The target is a cytoplasmic protein from Bacillales, possibly just one domain of it: MKKLLASCATFALFASFAVGCDVSSPSKLGTEEYYVQIQGEGEIKDNERVYTLPTYDKDGDEKKVTFTSKKPNNEKMKESAFLRLYIKQEDEKKTDIPNTEVKSYEEVQKADLPAKTKEKLGVK

The starting antibody Fv, with heavy and light chains each numbered sequentially: VH: DVKLQESGGGLVQPGGSLKLSCAASGFTFSSYSMSWVRQTPEKRLEWVAYIRYDGAKTYYPDTVKGRFTISRDNAKNTLYLQMNSLKEDTAMYYCARSPEGTISPSHFEVWGAGTTVTVSS VL: DIQMTQSPSSLSASLGGKVTITCKASQDINIFLAWYQHKPGKGPRLLIHYTNKLAPGIPSRFSGSGSGRDYSFSISNLEPEDIATYYCLQYLRGATFGGGTKLEIK

Predicted starting complex, target first:
């Protein structure tokens, strides 16, 4: 569960690839992917809209995650939209509420969800 | 058929100990986090122990922490609750299954019929 | 700890009618709320999880809603089989049940 899954698209020279590996997606490095379906409106905290939702990795393992919306003007995210969250793993000393350092997220389509993740989200 | 069957309840004196078992069948036991939940004589439901699907994490409310120990044997498809230093613990005890892959206390999808523990002098 | 205050503690209603039960949390629990039906001699039965999602096999006359600290559960078109005690459960932090609501049908 604590293994970091990082994709490096570019590889010509292994000695210098660490620098070039970040050029396309620096916010994804050192993160794990979790998927969520937006439900509810979140909460306004400190002039930001914050969601706390169940999220699932490719194996269907659940993590409760709090993340801040990047929507302008504190707009609500579209309910039922799917996001891929890039979450930086922290220490195993966490409480019931998981570590929430979400480095970035992106909207995805249902077809982009891993098979086990679709099952956990209750979508076909 | 998914089934949870508790056993090991009975009458015990204050300060005594008792070990409950829950036999699981009809599903891949090692994929599911499990809990014990009790119903008091006043009909209140209380979660009392959680164990992750791999046995590596346990959580307890303060009311039983240090006195109760949840454990599992995935090879035998069995959940256990060791209860020590019994006091105000009279209740019906249920074995409960959380959704597959949960890594912290969660809600309960499947329950057994329960086993009764009575603490009385 | 998160406290759950469930209201009412009991109610009586007619067949075919509708009832609503509420739970209030001592702090925000977001969507991490479930509703259970409990009949004597059996384990509780999951009706709704994540506030408003029906568990498998649960008919749509059961419904849930809410956010933040305030949650509601309704049964429409009441049937004799609905005589039971109903409980809410928060599961954002640990797991805490409401005090229960005993439903009678006259």

All structures and outcomes here are predicted rather than measured, with each effect coming from a comparison of modelled interfaces.

## Step 1: Light 50

Light p.Tyr50Glu is far inferior by the score. In the parent, this CDR-L2 tyrosine packs on target Pro54 and hydrogen-bonds to Glu62 and, through backbone, to Gln39. The mutant has no reliable predicted pose. Glutamate probably suits this spot poorly because it removes the ring and brings negative charge near target Glu62.

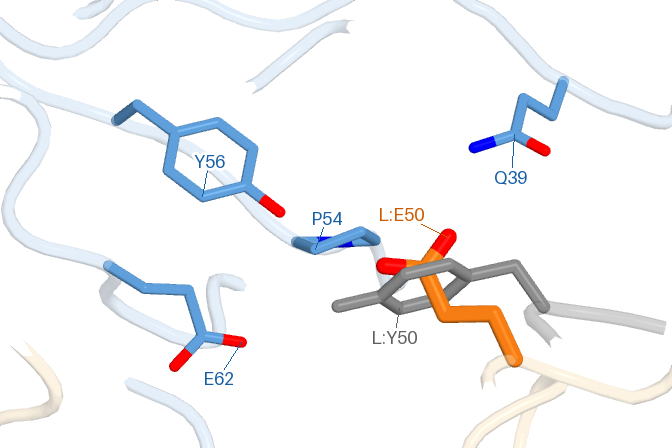
Light p.Tyr50Glu beside target Gln39, Pro54, Tyr56 and Glu62, with the old side chain gray, the new one orange and target residues blue. The close-ups each come from a single predicted structure, whose polar contacts are dashed; the text counts only contacts that most of the models share.

## Step 2: CDR-H3 and the light loops

Heavy p.Gly101Ala + light p.Phe32Tyr + light p.Tyr50Asn + light p.Leu92Lys scores far below the parent. Among the parent's contacts, light Phe32 rests on target Thr52, Leu53, Pro54 and Lys64, and light Leu92 makes a backbone hydrogen bond to Lys64. The model cannot confidently place the mutant, and no single mutation can be blamed.

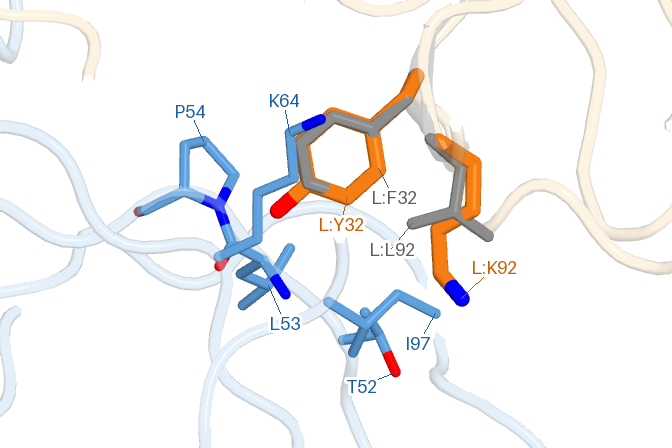
Light p.Phe32Tyr + p.Leu92Lys overlaid on the parent's pose, near target Thr52, Pro54, Lys64 and Ile97.

## Step 3: Light 32

On its own, light p.Phe32Ile is markedly inferior, with no dependable pose. Both side chains are hydrophobic, so shape likely matters: branched isoleucine cannot spread over target Thr52, Leu53, Pro54 and Lys64 like a flat ring.

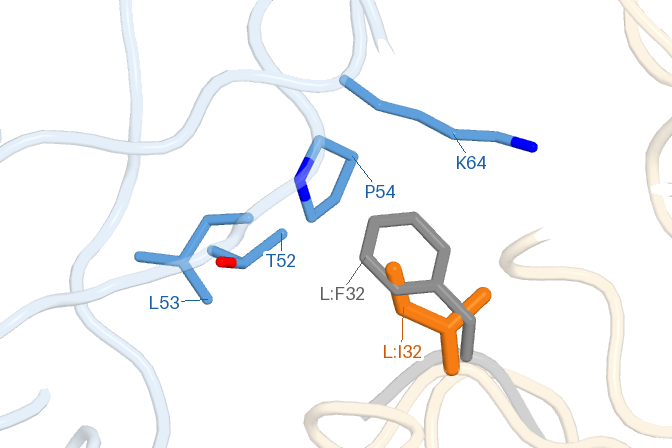
Light p.Phe32Ile overlaid on the parent's pose, against target Thr52, Leu53, Pro54 and Lys64.

## Step 4: Heavy 99

Heavy p.Pro99Tyr leaves the score essentially level. Neither residue at this CDR-H3 position consistently touches the target, which may explain the tolerance. The parent stays.

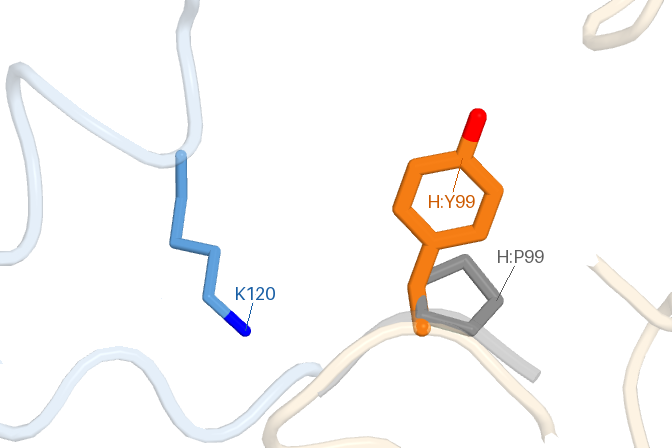
Heavy p.Pro99Tyr, shown with target Lys120.

## Step 5: Heavy 99 and CDR-L3

By the score, heavy p.Pro99Asp + light p.Tyr91Ile + light p.Leu92Ile + light p.Arg93Leu is far inferior. Light Tyr91 and Leu92 originally make backbone hydrogen bonds to target Lys64, while light Arg93 lies against Ile97. New side chains might disturb the loop shape supporting those bonds, but the mutant's pose is too uncertain to tell.

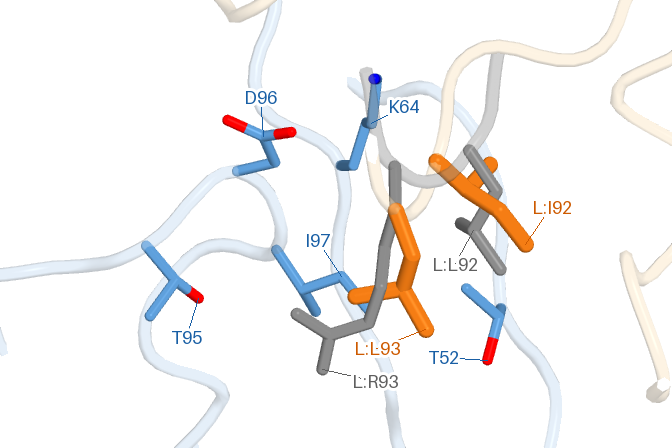
Light p.Leu92Ile + p.Arg93Leu overlaid on the parent's pose, near target Lys64, Asp96 and Ile97.

## Step 6: Light 94

Light p.Gly94Lys is inferior to the parent. Where glycine grazes target Asp96, lysine packs against it and adds a backbone hydrogen bond, and heavy Arg52 gains a salt bridge to target Glu92. However, light Asp28 and Asn30 lose contact with target Glu43, so the local gains may come at a cost elsewhere.

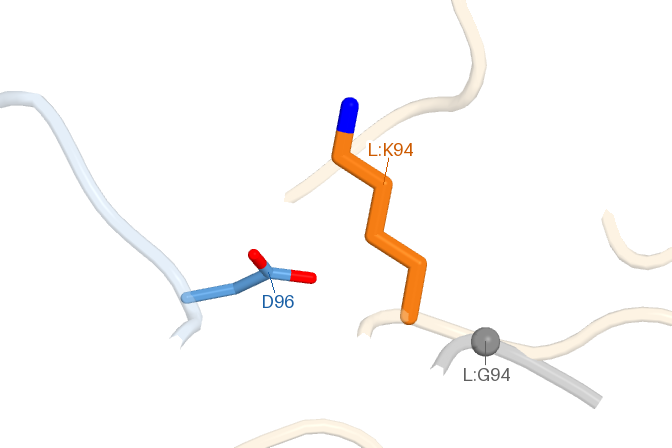
Light p.Gly94Lys beside target Asp96.

## Step 7: Both chains

Heavy p.Tyr59Gln + heavy p.Pro105Asn + light p.Ile31Tyr + light p.Gly94His gives a far inferior score. The parent's heavy Pro105 makes a backbone hydrogen bond to target Lys64, and light Ile31 sits against Gln39, Leu53 and Pro54. A looser CDR-H3 or a crowded CDR-L1 could contribute, though no trustworthy pose emerges to check.

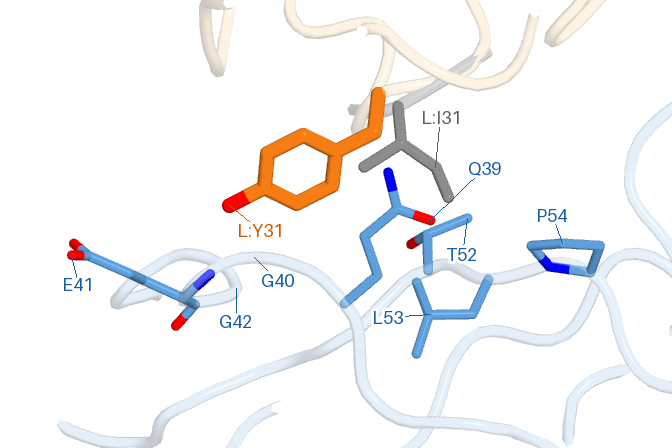
Light p.Ile31Tyr overlaid on the parent's pose, near target Gln39, Leu53 and Pro54.

## Step 8: Heavy 101

Tested alone, heavy p.Gly101Ala is inferior by the score. Alanine keeps the backbone pairing with target Glu62 and adds packing on Asp61. Farther away, hydrogen bonds from heavy Lys57 to target Glu92 and from light Asn30 to target Glu43 disappear. The local contacts do not explain the decline.

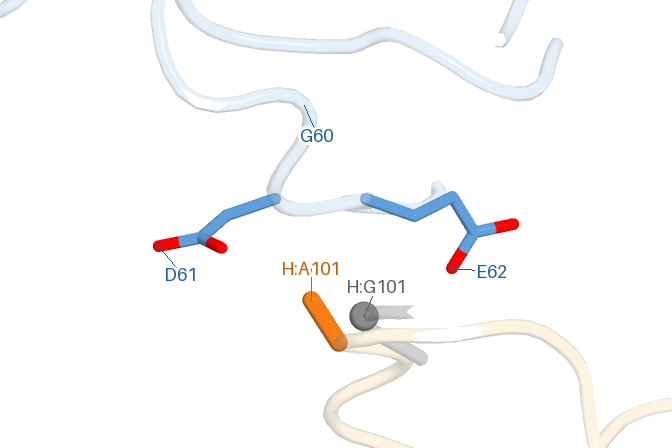
Heavy p.Gly101Ala beside target Gly60, Asp61 and Glu62.

## Step 9: Heavy 100 and light 51

Heavy p.Glu100Ser + light p.Thr51Ala is superior by the score and becomes the parent. Serine gives up glutamate's salt bridge to target Lys116, but keeps the backbone hydrogen bond to Lys120 and adds another bond to that residue. Light 51 has no lasting target contact either way. Which mutation helps is unresolved.

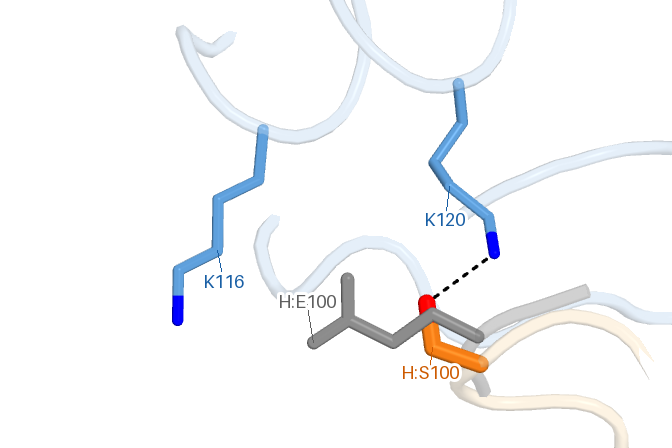
Heavy p.Glu100Ser near target Lys116 and Lys120.

## Step 10: Heavy 100 and 101

Heavy p.Ser100Glu + p.Gly101Arg scores as inferior. Glutamate retains only the backbone bond to target Lys120. Arginine finds complementary charge, forming a salt bridge with target Asp61 and a hydrogen bond to the Asp59 backbone. Yet its own backbone no longer pairs with target Glu62, and light Tyr50 and Leu92 lose backbone bonds to Gln39 and Lys64. Those losses may outweigh the gains.

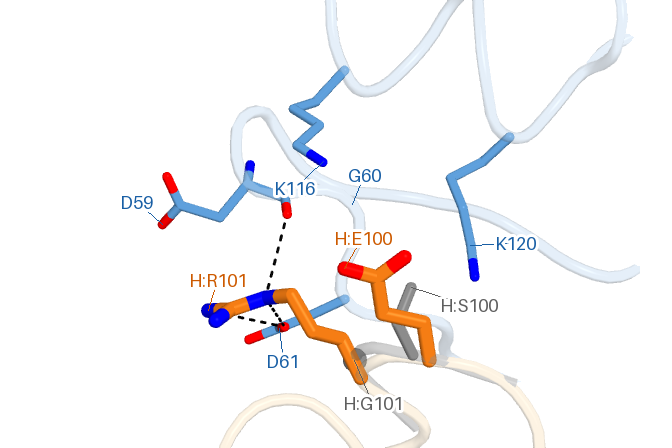
Heavy p.Ser100Glu + p.Gly101Arg with target Asp59, Asp61, Lys116 and Lys120.

## Step 11: Heavy 57 and light 50

The score for heavy p.Lys57Ile + light p.Tyr50Phe is far inferior. Isoleucine cannot make lysine's hydrogen bond to the target Glu92 backbone and only brushes that residue. Phenylalanine still covers target Pro54 but lacks the hydroxyl to bond with Glu62. Either missing polar contact could matter.

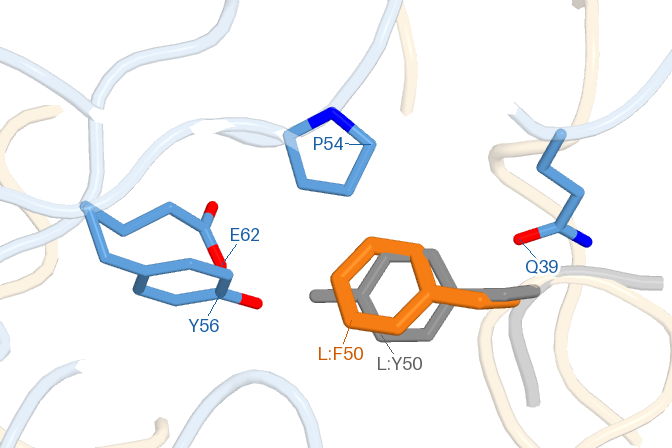
Light p.Tyr50Phe beside target Gln39, Pro54, Tyr56 and Glu62.

## Step 12: Heavy 59 and light 50

Heavy p.Tyr59Asp + light p.Tyr50Asn also proves inferior. In this parent, heavy Tyr59 hydrogen-bonds to target Thr95 and packs on Asp96, whereas aspartate puts a like charge beside Asp96. Light Asn50 hardly reaches the target, and heavy Gly101 loses its pairing with target Glu62. Repulsion and lost packing are both plausible causes.

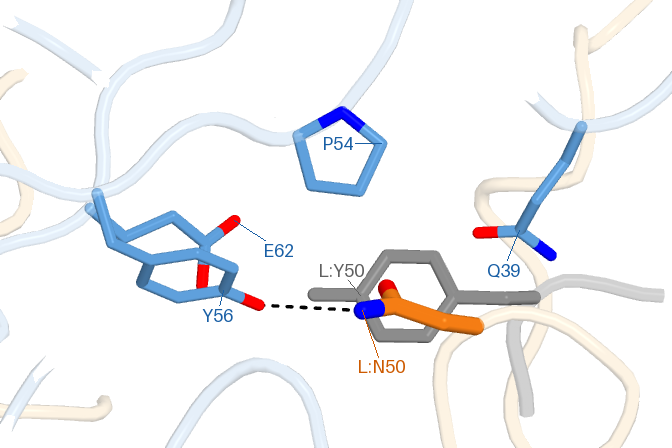
Light p.Tyr50Asn near target Gln39, Pro54, Tyr56 and Glu62.

## Step 13: CDR-H2 and CDR-H3

Heavy p.Ala56Gly + p.Tyr59Ile + p.Gly101Arg + p.Ser104Asp earns a superior score and is carried forward. Heavy Arg101 again engages target Asp59 and Asp61, this time keeping the backbone pairing with Glu62, which heavy Ile103 now joins. Heavy Asp104 turns a glancing contact with target Lys64 into packing and a hydrogen bond to its backbone. Heavy Ile59 packs on target Thr95 and Asp96, while Gly56 makes no stable contact.

The fuller fit of CDR-H3 along the target strand may explain the gain, but no mutation earns individual credit.

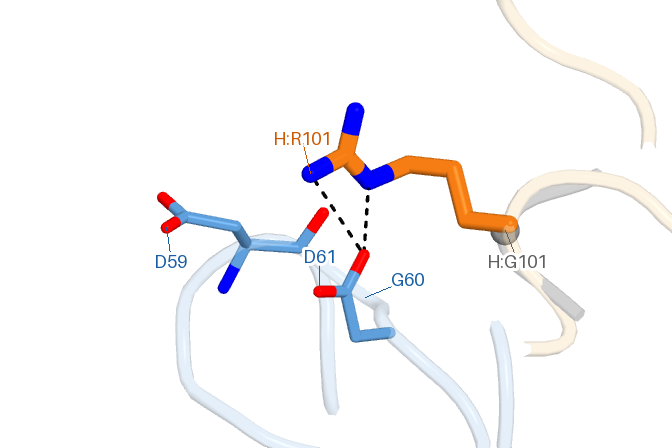
Heavy p.Gly101Arg against target Asp59, Gly60 and Asp61.

## Step 14: Heavy 52

Heavy p.Arg52Lys is superior by the score, making it the new parent. Arginine in this CDR-H2 position only skims target Glu92, and lysine has no persistent contact. Heavy Ser100 even loses its extra bond to target Lys120, so the contacts leave this improvement unexplained.

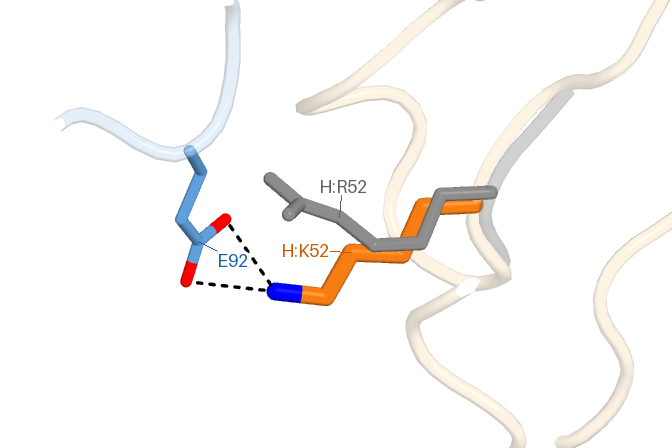
Heavy p.Arg52Lys, shown with target Glu92.

## Step 15: Heavy loops and light 31

Heavy p.Tyr53Phe + heavy p.Gly56Ser + heavy p.Ile103Leu + light p.Ile31Ala comes out inferior. Heavy Leu103 broadens its packing to include target Tyr34, and Ser56 stays clear of the target. But heavy Phe53 loses the hydrogen bond to target Asp61, light Ala31 no longer reaches Pro54, and light Tyr50 releases Glu62. Together, these losses probably exceed the added packing.

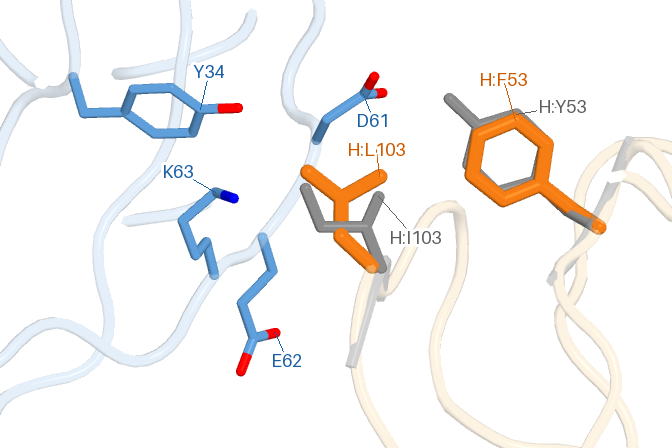
Heavy p.Tyr53Phe + p.Ile103Leu near target Tyr34, Asp61, Glu62 and Lys63.

## Step 16: Heavy 104 and 105

With heavy p.Asp104Tyr + p.Pro105Thr, the score is far inferior. Threonine adds hydrogen bonds to target Asp96, but tyrosine trades aspartate's hold on Lys64 for packing on Asp96 and Pro98. Heavy Ile103 also loses its backbone pairing with target Glu62. Added bulk or the missing proline may pull the loop off the strand.

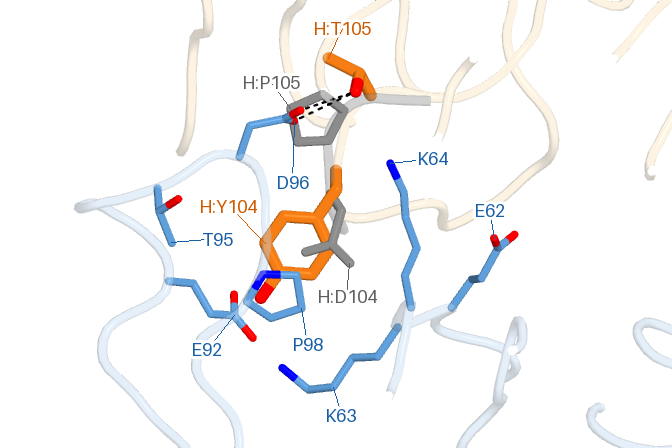
Heavy p.Asp104Tyr + p.Pro105Thr among target Glu62, Lys63, Lys64, Asp96 and Pro98.

## Step 17: Heavy 100

Heavy p.Ser100Glu is about even with the parent by the score, and serine stays. Both residues reach target Lys120 through a backbone hydrogen bond, so the side chain seems to matter little in this background. That also cautions against crediting serine for the gain in step 9.

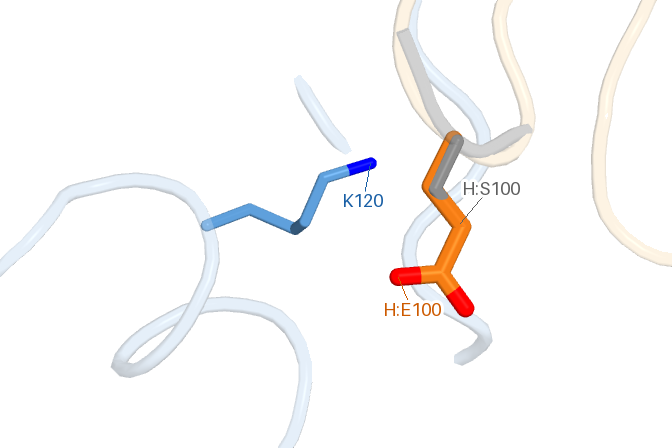
Heavy p.Ser100Glu beside target Lys120.

## What this target wants

The best design comes from step 14. It carries heavy p.Arg52Lys + p.Ala56Gly + p.Tyr59Ile + p.Glu100Ser + p.Gly101Arg + p.Ser104Asp and light p.Thr51Ala, has a confidently predicted interface, and is far superior to the start by the score.

Its sequence: VH: DVKLQESGGGLVQPGGSLKLSCAASGFTFSSYSMSWVRQTPEKRLEWVAYIKYDGGKTIYPDTVKGRFTISRDNAKNTLYLQMNSLKEDTAMYYCARSPSRTIDPSHFEVWGAGTTVTVSS VL: DIQMTQSPSSLSASLGGKVTITCKASQDINIFLAWYQHKPGKGPRLLIHYANKLAPGIPSRFSGSGSGRDYSFSISNLEPEDIATYYCLQYLRGATFGGGTKLEIK

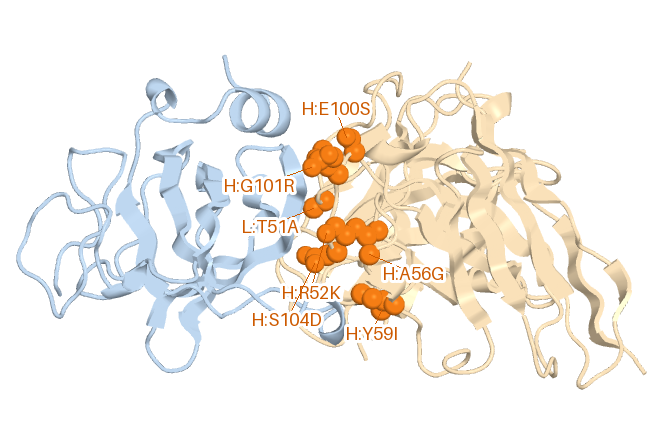
The final complex, with the target pale blue, the binder pale orange and side chains that differ from the start as orange spheres.

The predictions favor a CDR-H3 that follows the target strand from Asp61 to Lys64, with heavy 101 and 103 pairing backbone to backbone with Glu62. The preferred combination has arginine at heavy 101 by target Asp59 and Asp61, then aspartate at 104 and proline at 105 by target Lys64. Nearby, heavy Tyr53 offers target Asp61 a hydroxyl, and heavy Ile59 packs on target Thr95 and Asp96.

On the light chain, the predictions favor a flat ring at 32 and tyrosine at 50, flanked by Ile31, all covering target Pro54, with Tyr50 also bonding to Glu62. Light 91 and 92 hold target Lys64 through backbone bonds. Heavy 99 and 100 look more permissive.

The modelled results argue against replacing those light-chain aromatics, placing acids near target Glu62 or Asp96, and gaining local contacts at the expense of the backbone bonds along the strand.